# Side-chain replacements in an antibody Fv against a Thiothrix Lrp/AsnC protein

The target is an Lrp/AsnC ligand binding domain-containing protein from Thiothrix sp.

Target sequence: MNCVFVQLRCKPGTTYAVADEIYERDIVSELYSTSGEFDLLLKIYIPHDEDIGKFLNERILDIPNIKRSLTTLTFKAF

Starting Fv, with heavy chain (HC) and light chain (LC) each numbered sequentially: VH: EVQLVESGGGLVQPGGSLRLSCAASGFTLSDNNMSWVRQAPGKGLEWVSVIWRDGRINYADSVKGRFTISRHNSKNTLYLQMNSLRAEDTAVYYCARGASRFDVWGQGTTVTVSS VL: DIVMTQSPSFLSASVGDRVTITCRASQGLEFQGLAWYQQKPGKAPKLLIYATSLLASGVPSRFSGSGSGTEFTLTISSLQPEDFATYYCQQRELKRPTTFGQGTKLEIK

Here is the predicted structure of the unmutated complex.
């Protein structure tokens, strides 16, 4: 499994609705509200045989009210 | 107008089988997570199974190995195959849109498991 | 599984009353995804509230939800005749089966 982090910036007033839709999909292992440039932080495990970009586009990034996202790939946990 | 209609309930003996159907109209079933939720007579609600939009499937521990959820996309229909039925499976079975937020429900179909 | 316990189990009230129903989780809920449903006799449940406090489509503004951690409330600010029903809370934690409270039956006094 590849560990990927995604940060989401939501349209004003929509963060909880976006988070609820992420819960409805049940694909993240952890979900946090955050301060700063982004509103939500997602931790996602993606099977090694899946295209990460396609996985995210099809299962996360099609949610309404996402203004921008930042994806961070990981290589090794310490 | 969004609608779910269940069918296939009835009286069955312990150890028997039934197949429930849920016809969806007003939306595309395969674009949504879909669940079965049941309610025993005089009791509360119990989630039974989900088929996720992406094709993943989960079951409640109480039905795992005995029930199979499936869908037929061109028929816009959800199914629940129930095998090895027990008295405690007696309930009204609801088809619901969602995995954990159930925003559309059918009217329910009654399954009675009795000798 | 997370056990959801509602209180009271039965509630008798008059039209116009303010009513509060409490739902307690057996462990702290990390996300505010809790939902409330209304069910009238012989009918399917109807979603009232999701994400702890967001009203579902078509739900009157006299319904409100709040809470966090282990304790959540549904409030009806001025009870109407059509509000006499059974109410269920539901937890919606990640990677865990969703579970419902045992229900609160609201009856006319």
């Amino acid at each position: 499994m590849n560990c990927v982090f995604v940060q989401l910036r939501c349209k004003p007033g929509t963060t909880y609705a976006v988070a609820d839709e992420i819960y409805e999909r049940d694909i993240v292992s952890e979900l946090y509200s955050t301060s700063g440039e982004f509103d939500l932080l997602l931790k996602i495990y993606i099977p090694h045989d899946e295209d990460i970009g396609k996985f995210l586009n099809e299962r996360i990034l099609d949610i309404p009210n996402i203004k921008r996202s930042l994806t961070t790939l990981t290589f090794k946990a310490f | 107008e969004v609608q779910l209609v269940e069918s296939g309930g009835g009286l069955v003996q312990p150890g028997g089988s039934l197949r429930l159907s849920c016809a969806a109209s007003g939306f595309t079933l395969s674009d949504n997570n879909m669940s079965w939720v049941r309610q025993a007579p005089g009791k509360g609600l119990e989630w039974v199974s989900v088929i996720w939009r992406d094709g993943r499937i989960n079951y409640a521990d109480s039905v795992k190995g005995r029930f199979t959820i499936s869908r037929h996309n061109s028929k816009n229909t959800l199914y629940l195959q129930m095998n090895s039925l027990r008295a405690e499976d007696t309930a009204v079975y609801y088809c619901a849109r969602g995995a954990s937020r159930f925003d559309v429900w059918g009217q329910g179909t009654t399954v009675t498991v009795s000798s | 599984d997370i056990v959801m316990t509602q209180s009271p189990s039965f509630l008798s009230a008059s039209v116009g009353d303010r009513v509060t129903i409490t739902c307690r989780a057996s462990q702290g809920l990390e996300f505010q995804g809790l939902a409330w449903y209304q069910q009238k006799p012989g009918k399917a449940p109807k979603l009232l509230i999701y994400a702890t406090s967001l009203l579902a489509s078509g739900v009157p503004s006299r319904f409100s939800g709040s809470g966090s951690g282990t304790e959540f409330t549904l409030t009806i600010s001025s009870l109407q005749p059509e509000d006499f029903a059974t109410y269920y809370c539901q937890q919606r934690e990640l990677k865990r089966p969703t579970t419902f409270g045992q229900g609160t039956k609201l009856e006319i006094k």

All structures and binding changes here are computed predictions, not measurements.

## Design 1: LC R92L

In the starting Fv, LC R92 forms salt bridges with target D20 and E24. With leucine there, the predicted effect is strongly negative, and the complex cannot be modelled reliably. Leucine cannot pair with either carboxylate, so the likely cause is the loss of a positive charge against an acidic helix.

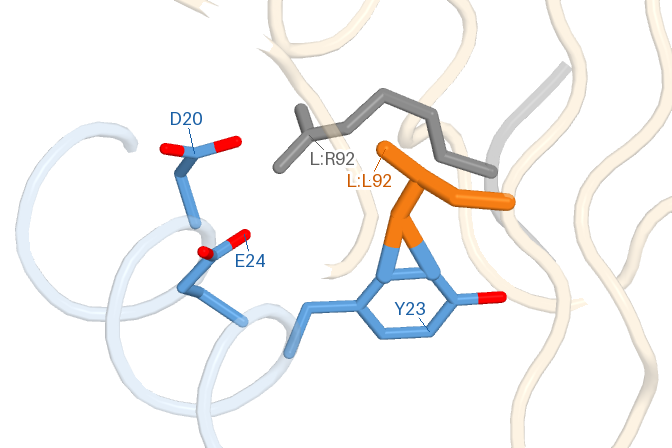
LC R92L beside target D20, Y23 and E24, with the old side chain gray, the new one orange and target residues blue. Throughout, dashed lines are the polar contacts of just the one model drawn; only those that persist from model to model count as bonds in the text.

## Design 2: HC D54N/A99N

HC D54 makes a salt bridge with target R59, and the backbone of HC A99 hydrogen-bonds to target E24. Turning both into asparagine has a negative predicted effect.

HC N54 bonds to target D26 instead of R59, while HC N99 keeps the backbone bond. Contacts around target E24 rearrange, and its salt bridge passes from LC R92 to HC R101. Either that shift or the lost R59 pairing could be responsible.

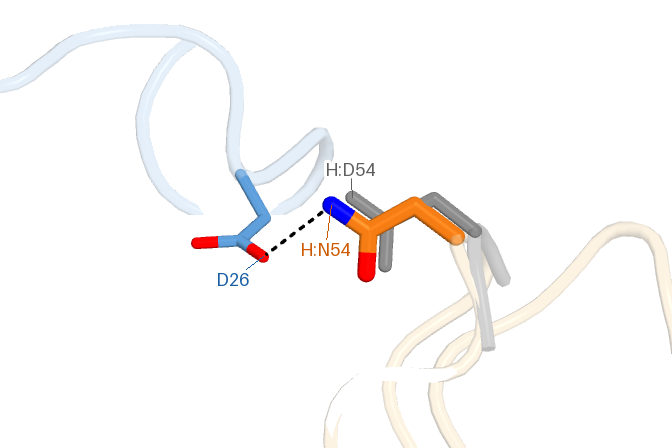
HC D54N near target D26, with the old binder overlaid on the new pose.

## Design 3: HC R53N/R56W

HC R53 pairs with target D62 and bonds to the E58 backbone, though it lies near the like-charged target R25. HC R56 bonds to the target backbone at R25 and D26. The predicted effect of replacing both is strongly negative.

No dependable binding arrangement emerges. Removing these arginines probably costs CDR-H2 more than any relief from repulsion returns.

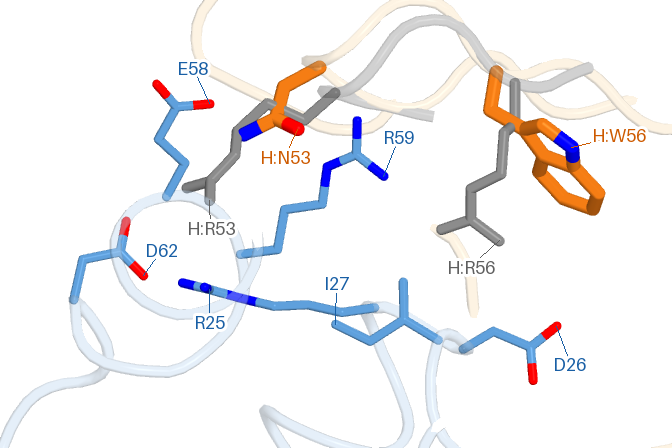
HC R53N/R56W overlaid on the earlier pose, with target R25, D26, I27, E58, R59 and D62.

## Design 4: HC R56N/HC S100D/LC F31Y

HC R56 holds the target backbone, HC S100 bonds to target E24 through both backbone and side chain, and LC F31 rests against target A19 and Y23. Together, these replacements have a large negative predicted effect.

The Fv's placement is too uncertain to read contacts from. An aspartate facing target E24 is a plausible source of repulsion, but its share cannot be separated out.

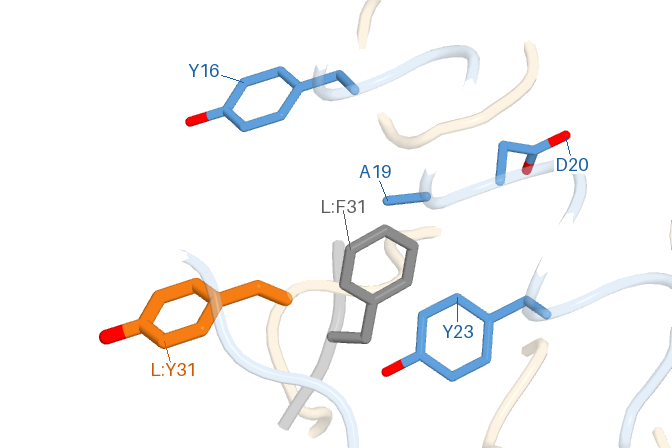
LC F31Y overlaid on the earlier pose, with target Y16, A19, D20 and Y23.

## Design 5: HC R56M

This time HC R56, the hydrogen-bond donor to the target backbone at R25 and D26, changes alone. The predicted effect is negative, so the starting Fv remains the best design so far.

Methionine only grazes target D26. It is long and flexible like arginine but has no side-chain donor, which suggests that this position needs polar bonds as well as reach.

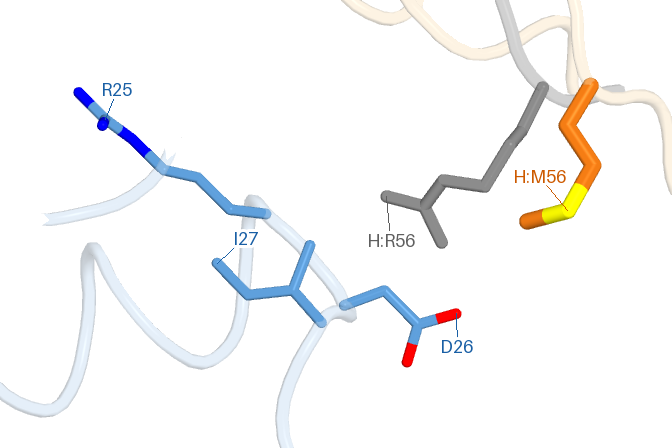
HC R56M beside target R25, D26 and I27.

## Design 6: HC A99G/LC F31R

HC A99 meets target E24 through its backbone, while LC F31 lies against target A19 and Y23. The predicted effect is positive, and both replacements are carried forward.

HC G99 keeps the backbone bond, and LC R31 lies along target Y16 and hydrogen-bonds to it. HC N33 and HC W52 gain contacts with target E24 and LC Q32 reaches target A19, although HC R101 loses its bridge to target E21. Glycine may let neighbours close around E24, but either replacement could account for the gain.

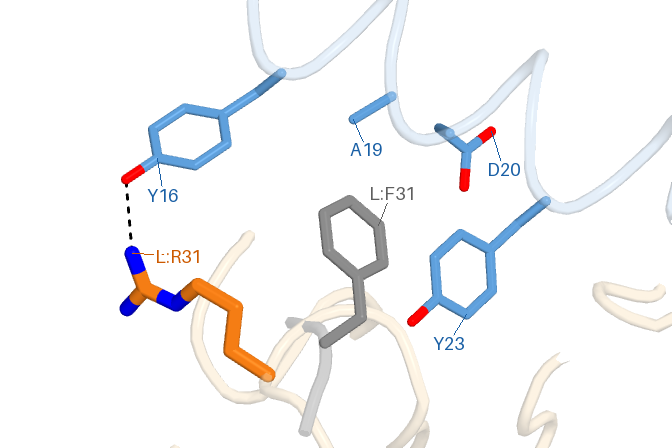
LC F31R with target Y16, A19, D20 and Y23.

## Design 7: LC Q32I/G33E

LC Q32 sits against target A19 and Y23, while LC G33 hardly reaches Y23. This pair has a positive predicted effect and joins the best design so far.

LC I32 spreads over target Y16, A19, D20 and Y23, and LC E33 both presses against Y23 and hydrogen-bonds to it. A branched hydrophobic side chain beside a polar one probably covers this helix face more fully.

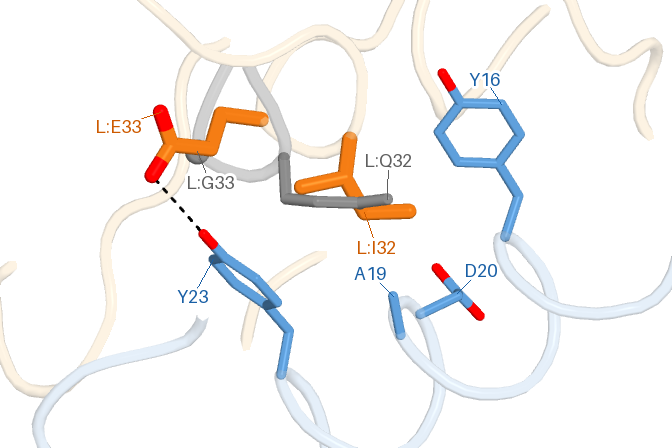
LC Q32I/G33E with target Y16, A19, D20 and Y23.

## Design 8: HC N33G/HC R56F/LC E93N

HC N33 bonds to the backbone and side chain of target E24. HC R56 now has a salt bridge to target D26 besides its backbone bonds, and LC E93 skims target Y23. The predicted effect is strongly negative.

HC G33 makes no lasting contact, HC F56 scarcely meets target D26, and LC N93 stays peripheral. LC K95 also loses its backbone bond to D26. Stripping polar partners from target E24 and D26 together is the likely problem.

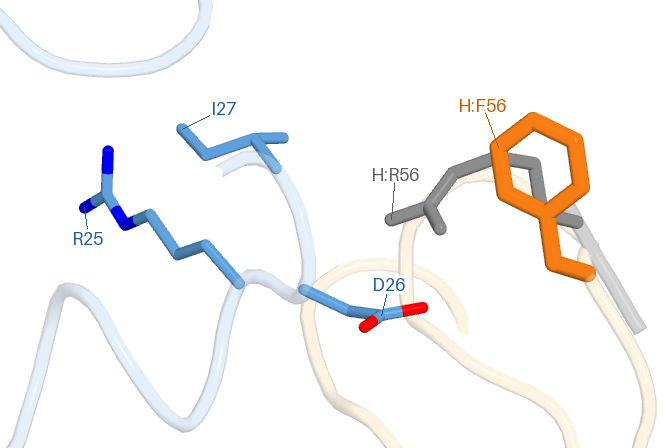
HC R56F beside target R25, D26 and I27.

## Design 9: HC W52R/HC G99R/LC L94M

HC W52 covers target E24 and D26, HC G99 bonds to E24, and LC L94 contacts target Y23 and E30. The predicted effect is roughly neutral, and the replacements are not kept.

HC R52 forms a salt bridge with target D26, HC R99 adds bonds to the target backbone at Y23 and E24, and LC M94 makes a backbone bond to Y23. However, the bridges to target R59 and D62 disappear, so gains and losses may cancel.

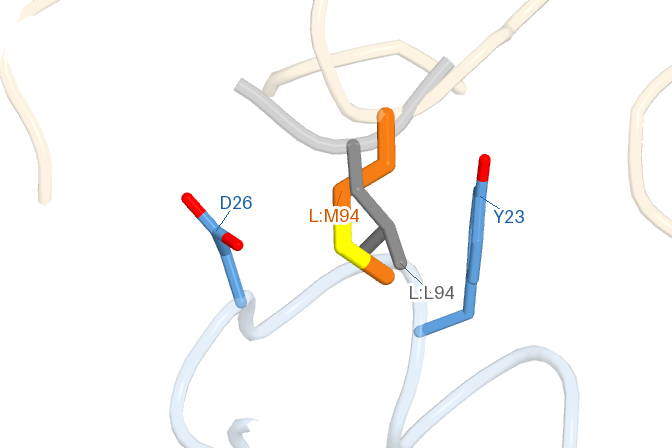
LC L94M near target Y23 and D26, with the old binder overlaid on the new pose.

## Design 10: LC I32Q/K95G

LC I32 covers the target helix from Y16 to Y23, while LC K95 bonds to target D26 and leans on I27. Here the predicted effect is large and negative.

LC Q32 only brushes target Y23, and LC G95 has no stable contact. LC E33 loses its bond to target Y23, and LC R92 its bridge to target D20. The light chain appears to loosen on both helix and loop.

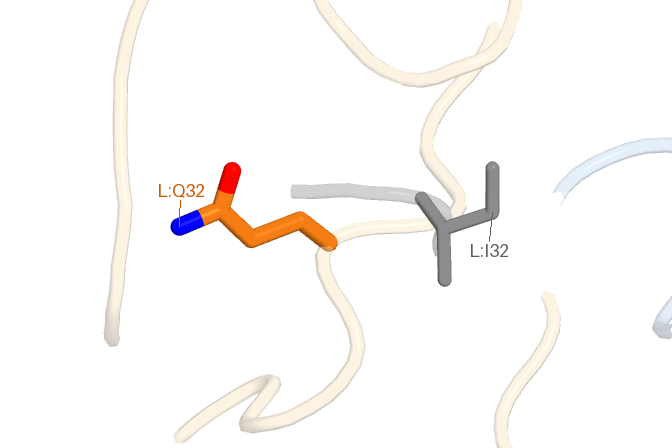
LC I32Q with the old binder overlaid on the new pose and no target residue drawn.

## Design 11: LC R31L/E93N

In the best design so far, LC R31 has only a glancing contact with target Y16, as LC E93 does with target Y23. Replacing them gives a negative predicted effect.

LC L31 remains marginal and LC N93 has no steady partner, so the direct contacts explain little. The cost may be indirect, since LC I32 loses target Y16 and LC K95 loses its backbone bond to target D26.

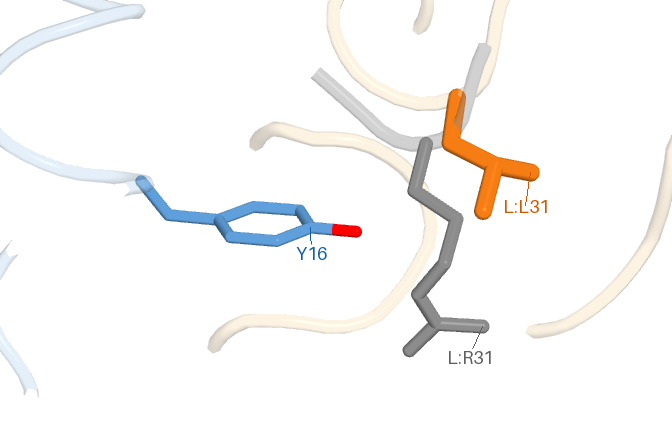
LC R31L beside target Y16.

## Design 12: LC S53F

LC S53, in CDR-L2, has no consistent contact with the target. With phenylalanine the predicted effect is positive, making this the best design so far.

The new ring settles against target Y16, and LC L94 picks up target V28. This replacement stands alone, so it earns the credit, probably for burying tyrosine surface that serine cannot reach.

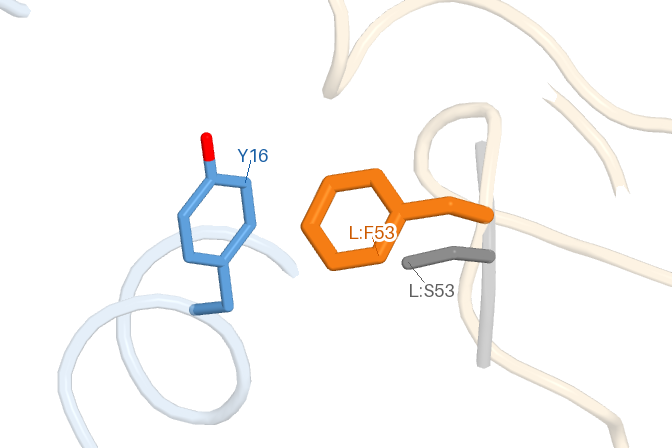
LC S53F beside target Y16.

## Design 13: HC N32Y/LC T52G/LC E93Q

Neither HC N32 nor LC T52 steadily engages the target, and LC E93 just skims target Y23. The predicted effect is positive, and all three are kept.

The new residues also make little or no contact, so they offer no direct explanation. Elsewhere, HC R53 regains its bond to the target E58 backbone and HC R101 its bridge to target E21. Loop adjustment or less negative charge near an acidic surface might contribute.

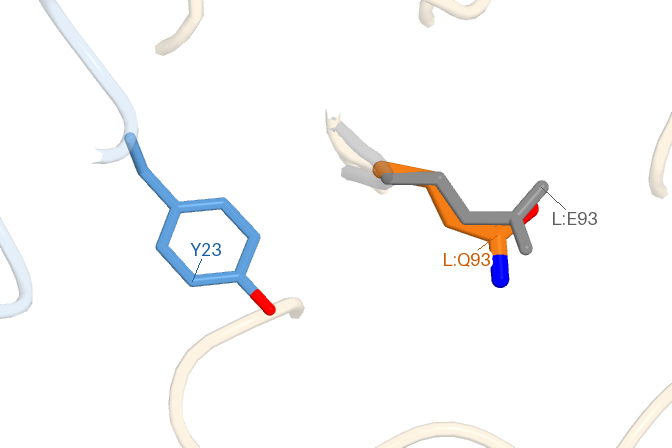
LC E93Q beside target Y23.

## Design 14: LC E33D/K95N

LC E33 lies against target Y23 and bonds to it. LC K95 touches target S29 and bonds through its backbone to target D26. Shortening both has a negative predicted effect.

Both hydrogen bonds survive, but the packing against Y23 and S29 goes, as does the bond from HC R53 to target E58. Side-chain length seems to matter here, though the lost lysine charge may also count.

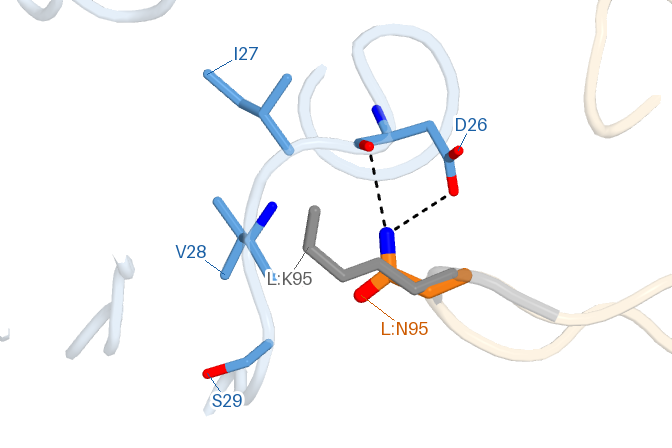
LC K95N with target D26, I27, V28 and S29.

## Design 15: HC D54I/LC R31K

HC D54 pairs with target R59, while LC R31 sits at the fringe of target Y16. The predicted effect comes out negative.

LC K31 gains a hydrogen bond to Y16, but HC I54 cannot form the salt bridge, and neighbouring HC R53 and HC R56 lose bonds to the target backbone. As in design 2, losing the aspartate is a reasonable suspect, although neither design isolates it.

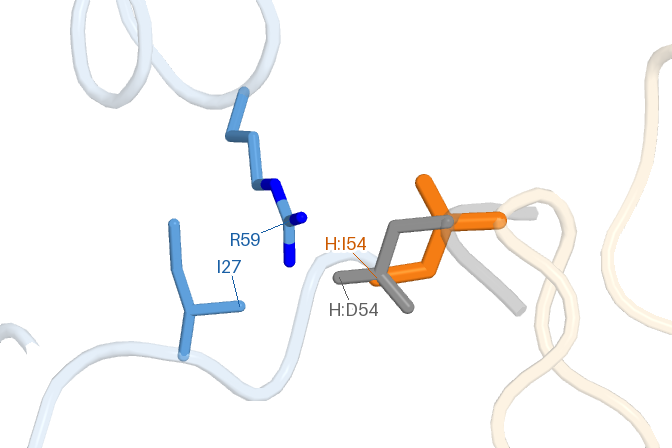
HC D54I with target I27 and R59.

## Design 16: HC G99D

The backbone of HC G99 hydrogen-bonds to target E24. For aspartate at this position, the predicted effect is strongly negative.

That bond is lost, HC R101 no longer rests on E24, and HC R56 loses its bridge to target D26. Alanine, asparagine and even arginine preserve the backbone bond in earlier designs, so repulsion between carboxylates is a likelier cause than size.

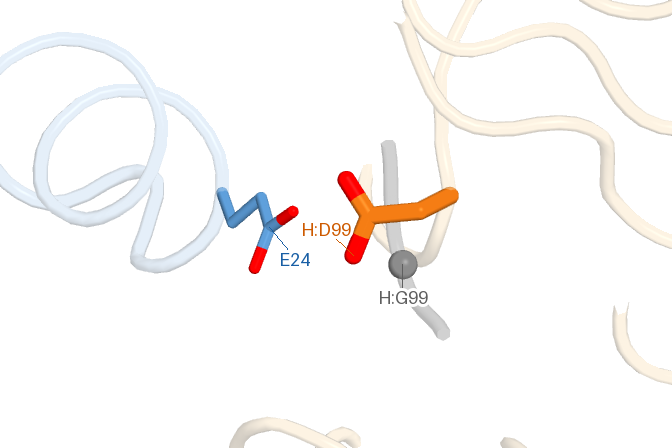
HC G99D beside target E24.

## Design 17: HC W52Y/LC K95R

HC W52 rests on target D26, and LC K95 contacts target D26 and S29. The predicted effect is about neutral, leaving the best design so far unchanged.

HC Y52 keeps the packing and adds a hydrogen bond to D26, while LC R95 reproduces the lysine's contacts. HC R56 loses its bridge to D26, perhaps offsetting the new bond.

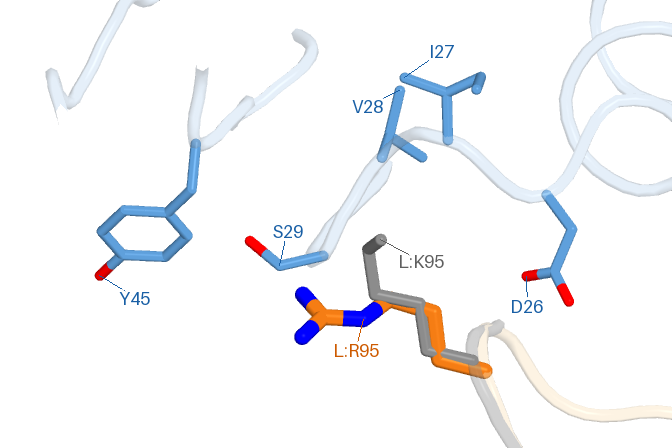
LC K95R with target D26, I27, V28, S29 and Y45.

## Design 18: HC G98F/HC R101T/LC R92Y

HC G98 lies at the edge of target E24, HC R101 bridges to target D20 and E21, and LC R92 pairs with D20 while touching target Y23. The predicted effect is strongly negative.

No trustworthy model of the complex results. Removing both arginines from the acidic helix is the likely cause, in line with design 1, and the added rings may also crowd the site.

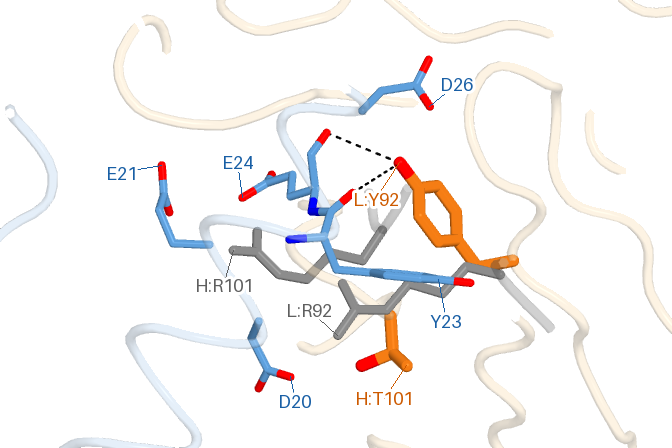
LC R92Y/HC R101T with target D20, E21, Y23, E24 and D26.

## What the predictions favor

The best design overall is design 13, carrying HC N32Y/A99G and LC F31R/Q32I/G33E/T52G/S53F/E93Q. Relative to the start, the predicted effect is strongly positive, and the interface is modelled with confidence.

Final sequence: VH: EVQLVESGGGLVQPGGSLRLSCAASGFTLSDYNMSWVRQAPGKGLEWVSVIWRDGRINYADSVKGRFTISRHNSKNTLYLQMNSLRAEDTAVYYCARGGSRFDVWGQGTTVTVSS VL: DIVMTQSPSFLSASVGDRVTITCRASQGLERIELAWYQQKPGKAPKLLIYAGFLLASGVPSRFSGSGSGTEFTLTISSLQPEDFATYYCQQRQLKRPTTFGQGTKLEIK

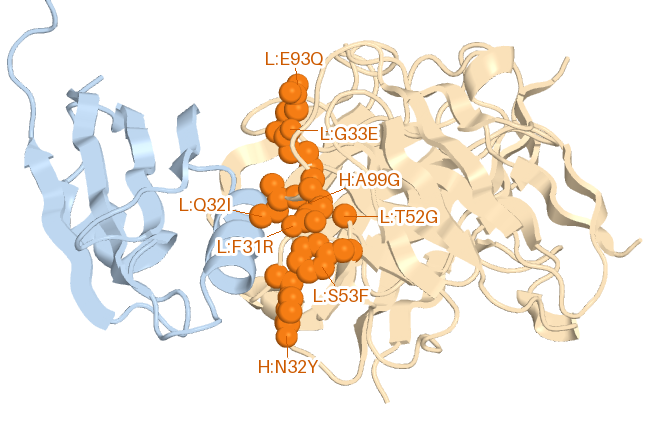
The final complex, with the target pale blue, the binder pale orange and side chains that differ from the start as orange spheres.

Against the acidic helix bearing target D20, E21 and E24, the predictions favor arginines at LC 92 and HC 101. Target E24 also takes hydrogen bonds from HC N33, HC S100 and the backbone of HC G99.

Around target D26, they favor arginine at HC 56, an aromatic ring at HC 52 and a long basic side chain at LC 95, with some latitude at the last two. Nearby, HC R53 and HC D54 complement target D62 and R59.

Across target Y16, A19 and Y23, they favor fuller coverage: an aromatic ring at LC 53, hydrophobic side chains at LC 32 and LC 94, and a glutamate at LC 33 that can both pack and hydrogen-bond.

The clearest things to avoid are aspartate at HC 99 and hydrophobic replacements for LC R92 or HC R56. Combined replacements also argue, less directly, against removing HC D54 or shortening LC E33 and LC K95. A new polar contact brings no predicted gain in several designs where existing salt bridges are lost alongside it.